Side-chain swaps in a minibinder against ribosomal protein P1

A surface rich in alanine offers a binder little to grip, and charged side chains beside it must be accommodated or left in water. Such is the site on large ribosomal subunit protein P1 from Methanococcus vannielii, where mostly helical segments mix alanines with larger nonpolar and charged residues. All structures and binding effects described here come from computation, and none has been measured.

Target sequence: MEYIYAALLLNSANKEVTEEAVKAVLVAGGIEANDARVKALVAALEGVDIAEAIAKAAIAPVAAAAPVAAAAAPAEVKKEEKKEDTTAAAAAGLGALFM

Starting binder sequence: SSSARAALRFLRNLLEEYVELRDFVRRLRRRRARRGDDDDDELDIQLRIFAVIHRAFSRTLERQVRYARRRFPGSPALQRFFRRYDRERRQ

In silico complex, binder last:
């Protein structure tokens, strides 16, 4: 679950959910990052509009209130910077890894 | 063989994340069904977010397994993984 919460934290901070970013969040929280697991997380979230799902539920980012807030509450989280990245969806080419 | 091992590692991790997420969503649904929560709106919002994420993992896992069956048809290690995957999907 830590991996999912790391992605939600990045999304609520209007940051791109990338392998490097997720790993940095986990390490900052004192969690050992498994590269294969991070890659699977990013691939699974490709093309998913988490921010839109949250907005349609008519709520502020709820993930920030729950389990991770204590570890990474730097107090300057502003959601005003909306980075509209509906994704670099092309990066899910897992097929190349299967070669 | 290096490609098949990389595929197996990726698929195992994807399946493990899917299973954890499935179980988490099931816990949220049980809490909502009990009605005793004062934070019904917050629980509903959590459930919507994690249900979306759970669905995304489910679809990605299914797509990647389908691709792996075609790409590595004779791999014994992946055949064991496919049997585990089939068991998990029935739960």
């Amino acid at each position: 679950m830590e991996y999912i919460y790391a992605a939600l934290l990045l999304n609520s901070a209007n940051k791109e959910v990338t392998e490097e970013a997720v790993k940095a969040v986990l390490v900052a929280g004192g969690i050992e990052a498994n590269d294969a697991r991070v890659k699977a997380l990013v691939a699974a979230l490709e093309g998913v509009d988490i921010a839109e799902a949250i907005a349609k539920a008519a709520i502020a980012p709820v993930a920030a209130a729950a389990p991770v807030a204590a570890a990474a509450a730097p107090a300057e989280v502003k959601k005003e910077e909306k980075k509209e990245d509906t994704t670099a969806a092309a990066a899910a080419g897992l097929g190349a890894l299967f070669m | 063989s290096s490609s098949a091992r990389a595929a197996l590692r990726f698929l195992r991790n994807l399946l493990e994340e899917y299973v954890e997420l499935r179980d988490f969503v099931r816990r949220l649904r049980r809490r909502r069904a009990r009605r005793g929560d004062d934070d019904d709106d917050e629980l509903d919002i959590q459930l919507r977010i994690f249900a979306v994420i759970h669905r995304a993992f489910s679809r990605t896992l299914e797509r990647q397994v389908r691709y792996a069956r075609r790409r590595f048809p004779g791999s014994p290690a992946l055949q064991r993984f496919f049997r585990r995957y089939d068991r998990e999907r029935r739960q």

The 91-residue binder meets the target mainly through two helices. Every swap is in the binder, and each design is compared with the current lead, initially the starting sequence.

1. Glutamate 42 to methionine, in the second helix, makes no appreciable difference to the calculation. The glutamate has no stable partner, and the methionine only grazes target Lys78. The binder shifts, but the added nonpolar surface apparently finds little to cover, and the swap is dropped.

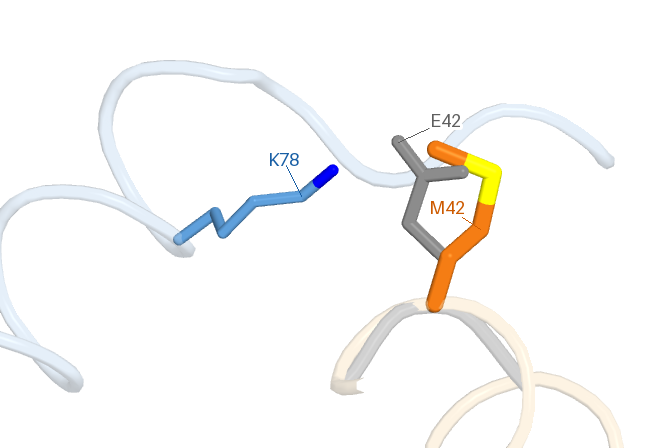
Glutamate 42 (old side chain, gray) to methionine (new, orange) near target Lys78 (blue), with the old binder overlaid on the new pose. Throughout, dashed lines are the polar contacts of just the one model drawn; the text goes by what most predictions agree on, which may be fewer bonds.

2. Phenylalanine 72 to glutamine is also neutral and is not kept. This loop position loses its contact with target Phe98, while the binder moves and its Phe24 reaches target Leu97. Such new contacts may offset the loss.

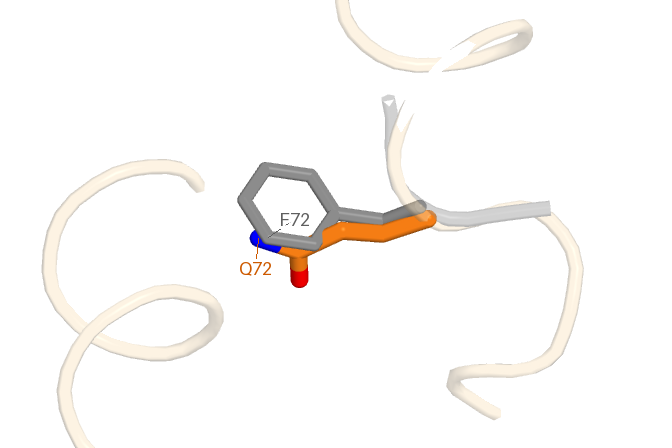
Phenylalanine 72 to glutamine, with no target residue near enough to draw.

3. Asparagine 13 to arginine, together with alanine 56 to serine, is strongly disfavored. In the current lead, Asn13 of the first helix lies against target Ala36 and Arg37, and Ala56 of the second against target Val48. The variant cannot be placed reliably on the target. Repulsion between arginines and a hydroxyl in a nonpolar contact are both plausible causes, but they cannot be separated.

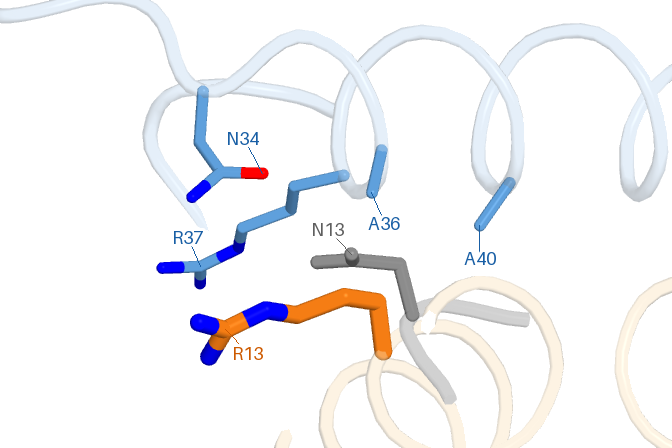
Asparagine 13 to arginine, with target Asn34, Ala36, Arg37 and Ala40.

4. Asparagine 13 to glutamate, together with arginine 48 to tyrosine, is strongly favored and gives a new lead. Binder Glu13 still rests on target Ala36 and Arg37, adding a salt bridge to that arginine and a hydrogen bond to target Asn34. In the binder's second helix, Arg48 only brushes target Ala57, whereas the tyrosine covers target Ala53, Lys56, Ala57 and Ala64. Charge pairing and a ring laid over small side chains could both contribute; this design does not reveal their shares.

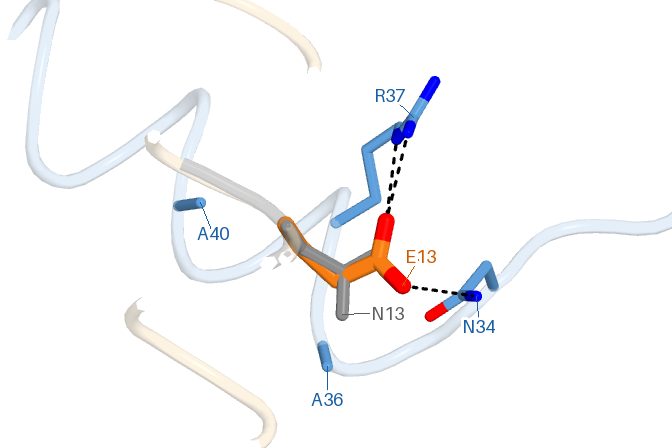
Asparagine 13 to glutamate, with target Asn34, Ala36, Arg37 and Ala40.

5. Arginine 66 to asparagine, in the second helix, is disfavored by the calculation. The arginine has marginal contact with target Asp85, as does the asparagine with target Glu84 and Asp85. These contacts do not explain the result, although a longer-range attraction to the acidic stretch may be lost.

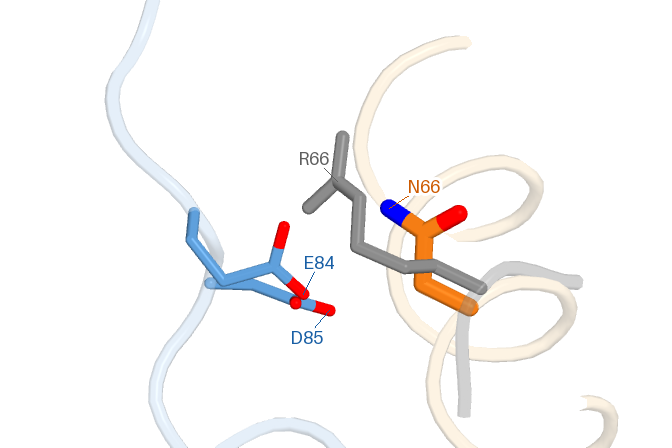
Arginine 66 to asparagine, beside target Glu84 and Asp85.

6. With glutamate 20 to methionine, the design is heavily disfavored. This first-helix glutamate forms a hydrogen bond to the backbone of target Met1 and a salt bridge with target Arg37. Methionine touches target Met1 but replaces neither interaction. The binder also shifts, and its Glu13 loses its salt bridge, suggesting that Glu20 helps position the helix.

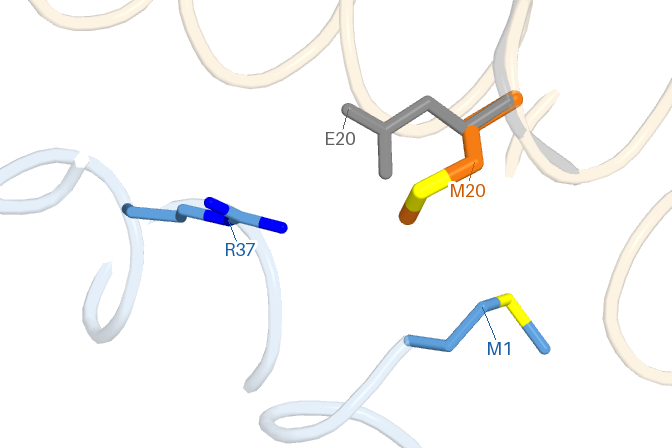
Glutamate 20 to methionine, with target Met1 and Arg37.

7. Phenylalanine 57 to leucine is disfavored by a wide margin. The ring extends from the second helix to target Ile4, Leu41 and Ala44, of which leucine reaches only Ala44. Nonpolar character alone seems insufficient, probably because the smaller side chain cannot fill the space between these target helices.

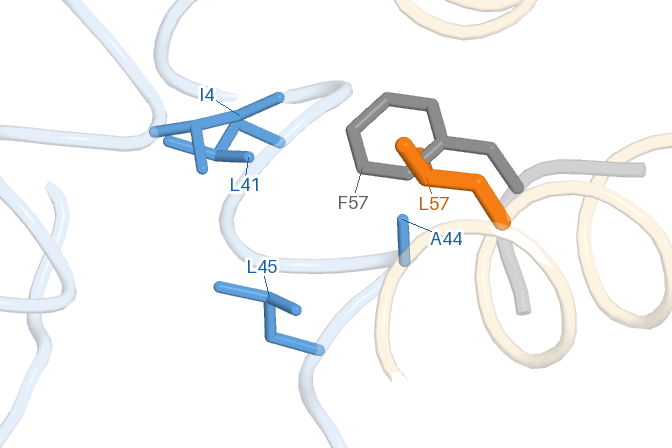
Phenylalanine 57 to leucine, among target Ile4, Leu41, Ala44 and Leu45.

8. Arginine 32 to leucine leaves the prediction essentially unchanged, and the current lead stands. A hydrogen bond from the first helix to the backbone of target Ala64 disappears, and leucine finds no lasting partner. That bond appears to contribute little.

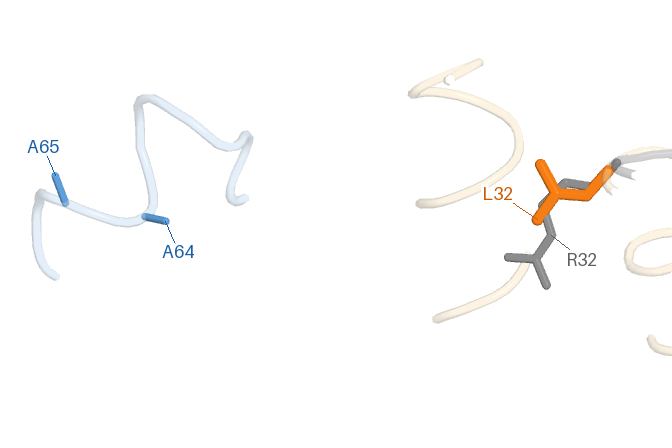
Arginine 32 to leucine, near target Ala64 and Ala65.

9. Phenylalanine 10 to leucine, combined with glutamine 64 to valine, is strongly disfavored. Binder Phe10, in the first helix, spans two target segments: Lys39, Ala40 and Ala43 in one, and Gly93, Leu94 and Leu97 in the other. Binder Gln64, in the second helix, forms hydrogen bonds to the target backbone at Ala89 and Leu94. No dependable arrangement emerges for the variant. Leucine offers less surface and the valine side chain cannot form hydrogen bonds, so either swap or both could be responsible.

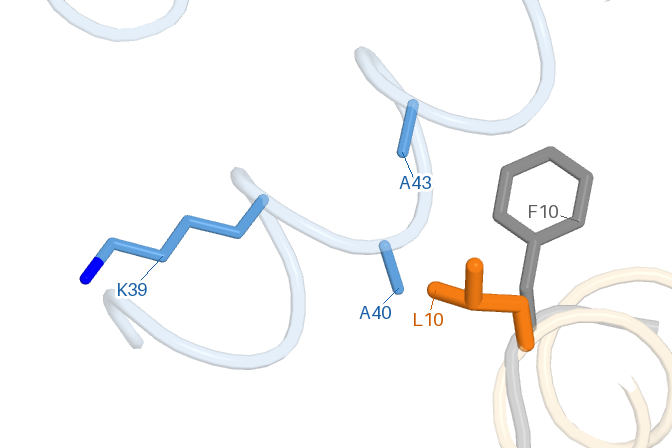
Phenylalanine 10 to leucine, with target Lys39, Ala40 and Ala43.

10. Isoleucine 45 to arginine is favored by the calculation and is carried forward. The isoleucine, in the second helix, contacts target Ala57 and Ala58, while arginine retains only Ala57. The contacts do not account for the gain; a charged tip may simply suit a partly exposed position.

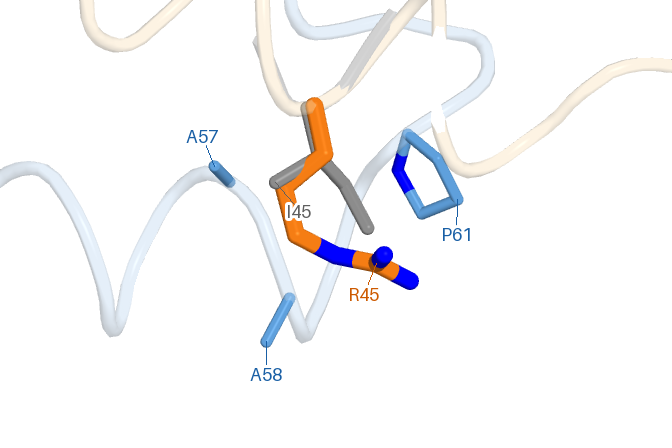
Isoleucine 45 to arginine, with target Ala57, Ala58 and Pro61.

11. Changing tyrosine 48 to serine gives a disfavored design. Of the target residues under the ring, Ala53, Lys56, Ala57 and Ala64, serine keeps only Ala57, and the binder moves. Both side chains carry a hydroxyl, so the value of tyrosine probably lies in its reach and broad aromatic face.

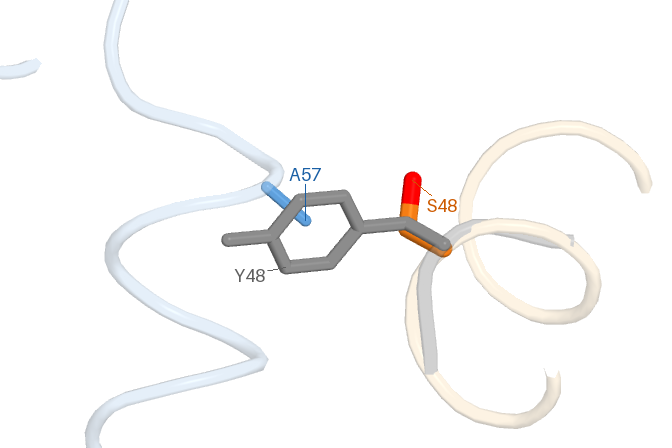
Tyrosine 48 to serine, beside target Ala57.

12. Arginine 70 to serine is neither favored nor disfavored, and is not adopted. The second helix gives up glancing contacts with target Asp85 and Thr86, and serine makes no persistent replacement. This is consistent with a peripheral position.

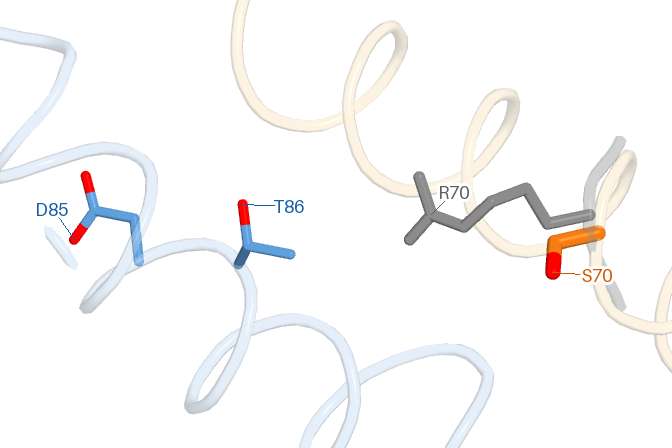
Arginine 70 to serine, near target Asp85 and Thr86.

13. Arginine 63 to histidine comes out level with the current lead, which is retained. This second-helix arginine only skims target Glu84, and histidine has no regular partner. Although the binder shifts, there seems to be little to lose here.

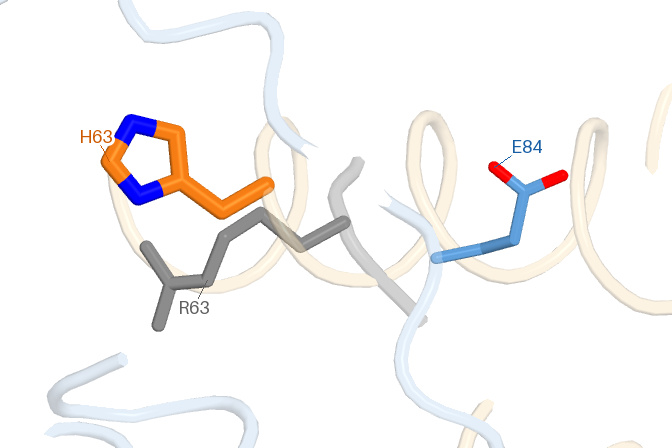
Arginine 63 to histidine, near target Glu84.

14. Glutamate 13 to glutamine is disfavored. Glutamine stays against target Ala36 and Arg37 but loses both the salt bridge to that arginine and the hydrogen bond to target Asn34, and the binder repositions. Because the side chains are nearly the same size, this single swap points to the negative charge as the useful feature.

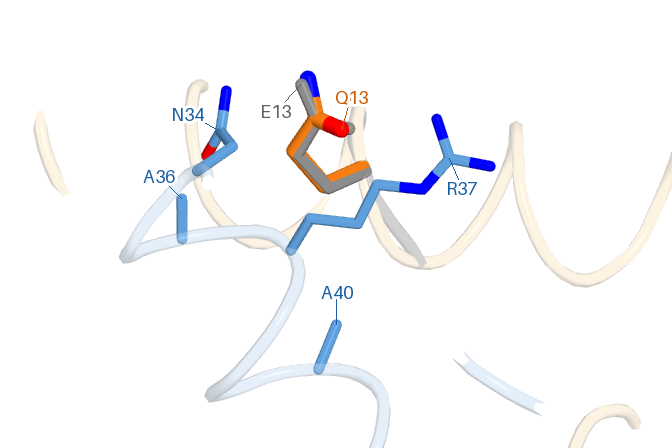
Glutamate 13 to glutamine, with target Asn34, Ala36, Arg37 and Ala40.

15. Threonine 60 to serine is slightly favored and joins the current lead. Without the methyl group, this second-helix residue keeps contact with target Ala44 but leaves target Ala43. Binder Leu11 and Gln64 now lie against target Leu94, though the glutamine loses its hydrogen bond to target Ala89. The smaller residue may let its neighbors settle a little better.

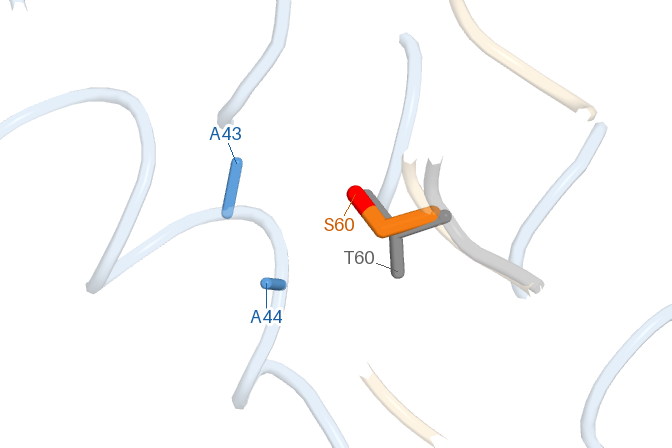
Threonine 60 to serine, with target Ala43 and Ala44.

16. Alanine 6 to isoleucine plus glutamate 20 to tryptophan, both in the first helix, is sharply disfavored. Position 6 trades a faint contact with target Leu97 for packing against target Phe98. The tryptophan covers target Met1 and Ile4 but forfeits the backbone hydrogen bond and the salt bridge to target Arg37, and binder Glu13 and Glu16 lose their bridges to that arginine too. Design 6 makes the missing glutamate a likely cause, although the isoleucine's effect is unresolved.

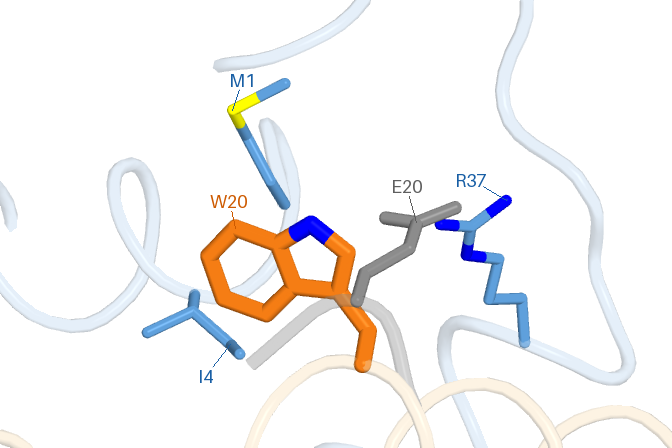
Glutamate 20 to tryptophan, with target Met1, Ile4 and Arg37.

17. Arginine 63 to histidine, now in the lead carrying Ser60, again has no clear effect and is not kept. Here the arginine forms a salt bridge with target Asp85. Histidine instead touches target Glu84 and Ala89 and forms a hydrogen bond to the backbone of the former, apparently an even exchange.

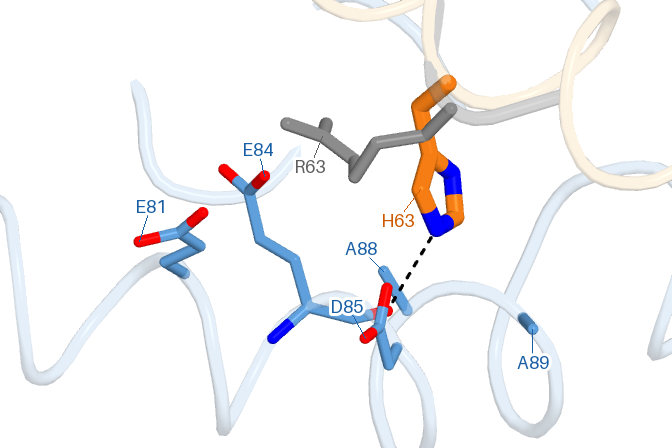
Arginine 63 to histidine, with target Glu81, Glu84, Asp85, Ala88 and Ala89.

The best design overall is design 15, which carries asparagine 13 to glutamate, isoleucine 45 to arginine, arginine 48 to tyrosine and threonine 60 to serine. The calculation strongly favors it over the start and predicts its interface with confidence.

Final binder sequence: SSSARAALRFLRELLEEYVELRDFVRRLRRRRARRGDDDDDELDRQLYIFAVIHRAFSRSLERQVRYARRRFPGSPALQRFFRRYDRERRQ

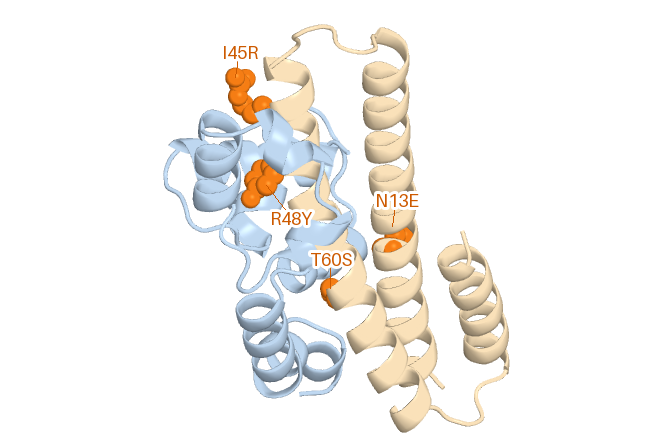
The final complex, with the target in pale blue, the binder in pale orange and side chains that differ from the start as orange spheres.

For this target, the predictions favor a binder that combines an acidic cluster with large aromatic side chains. Binder Glu13, Glu16, Glu17 and Glu20 all pair with target Arg37, and single swaps support the carboxylates at 13 and 20. On the binder's second helix, phenylalanine is preferred to leucine at 57, facing target Ile4 and Leu41, and tyrosine to serine at 48, over target Ala53 to Ala57. Binder Phe10 and Gln64 engage the target's C-terminal segment but are tested only jointly, while binder Phe50 covers the target's N-terminal region and is untested.

The calculation also prefers arginine at binder positions 45 and 66 and, slightly, serine at 60, and is indifferent to the swaps tried at 32, 42, 63, 70 and 72. It argues against neutralizing Glu13, trading Glu20 for nonpolar bulk, and replacing the binder's rings at 48 and 57 with smaller side chains.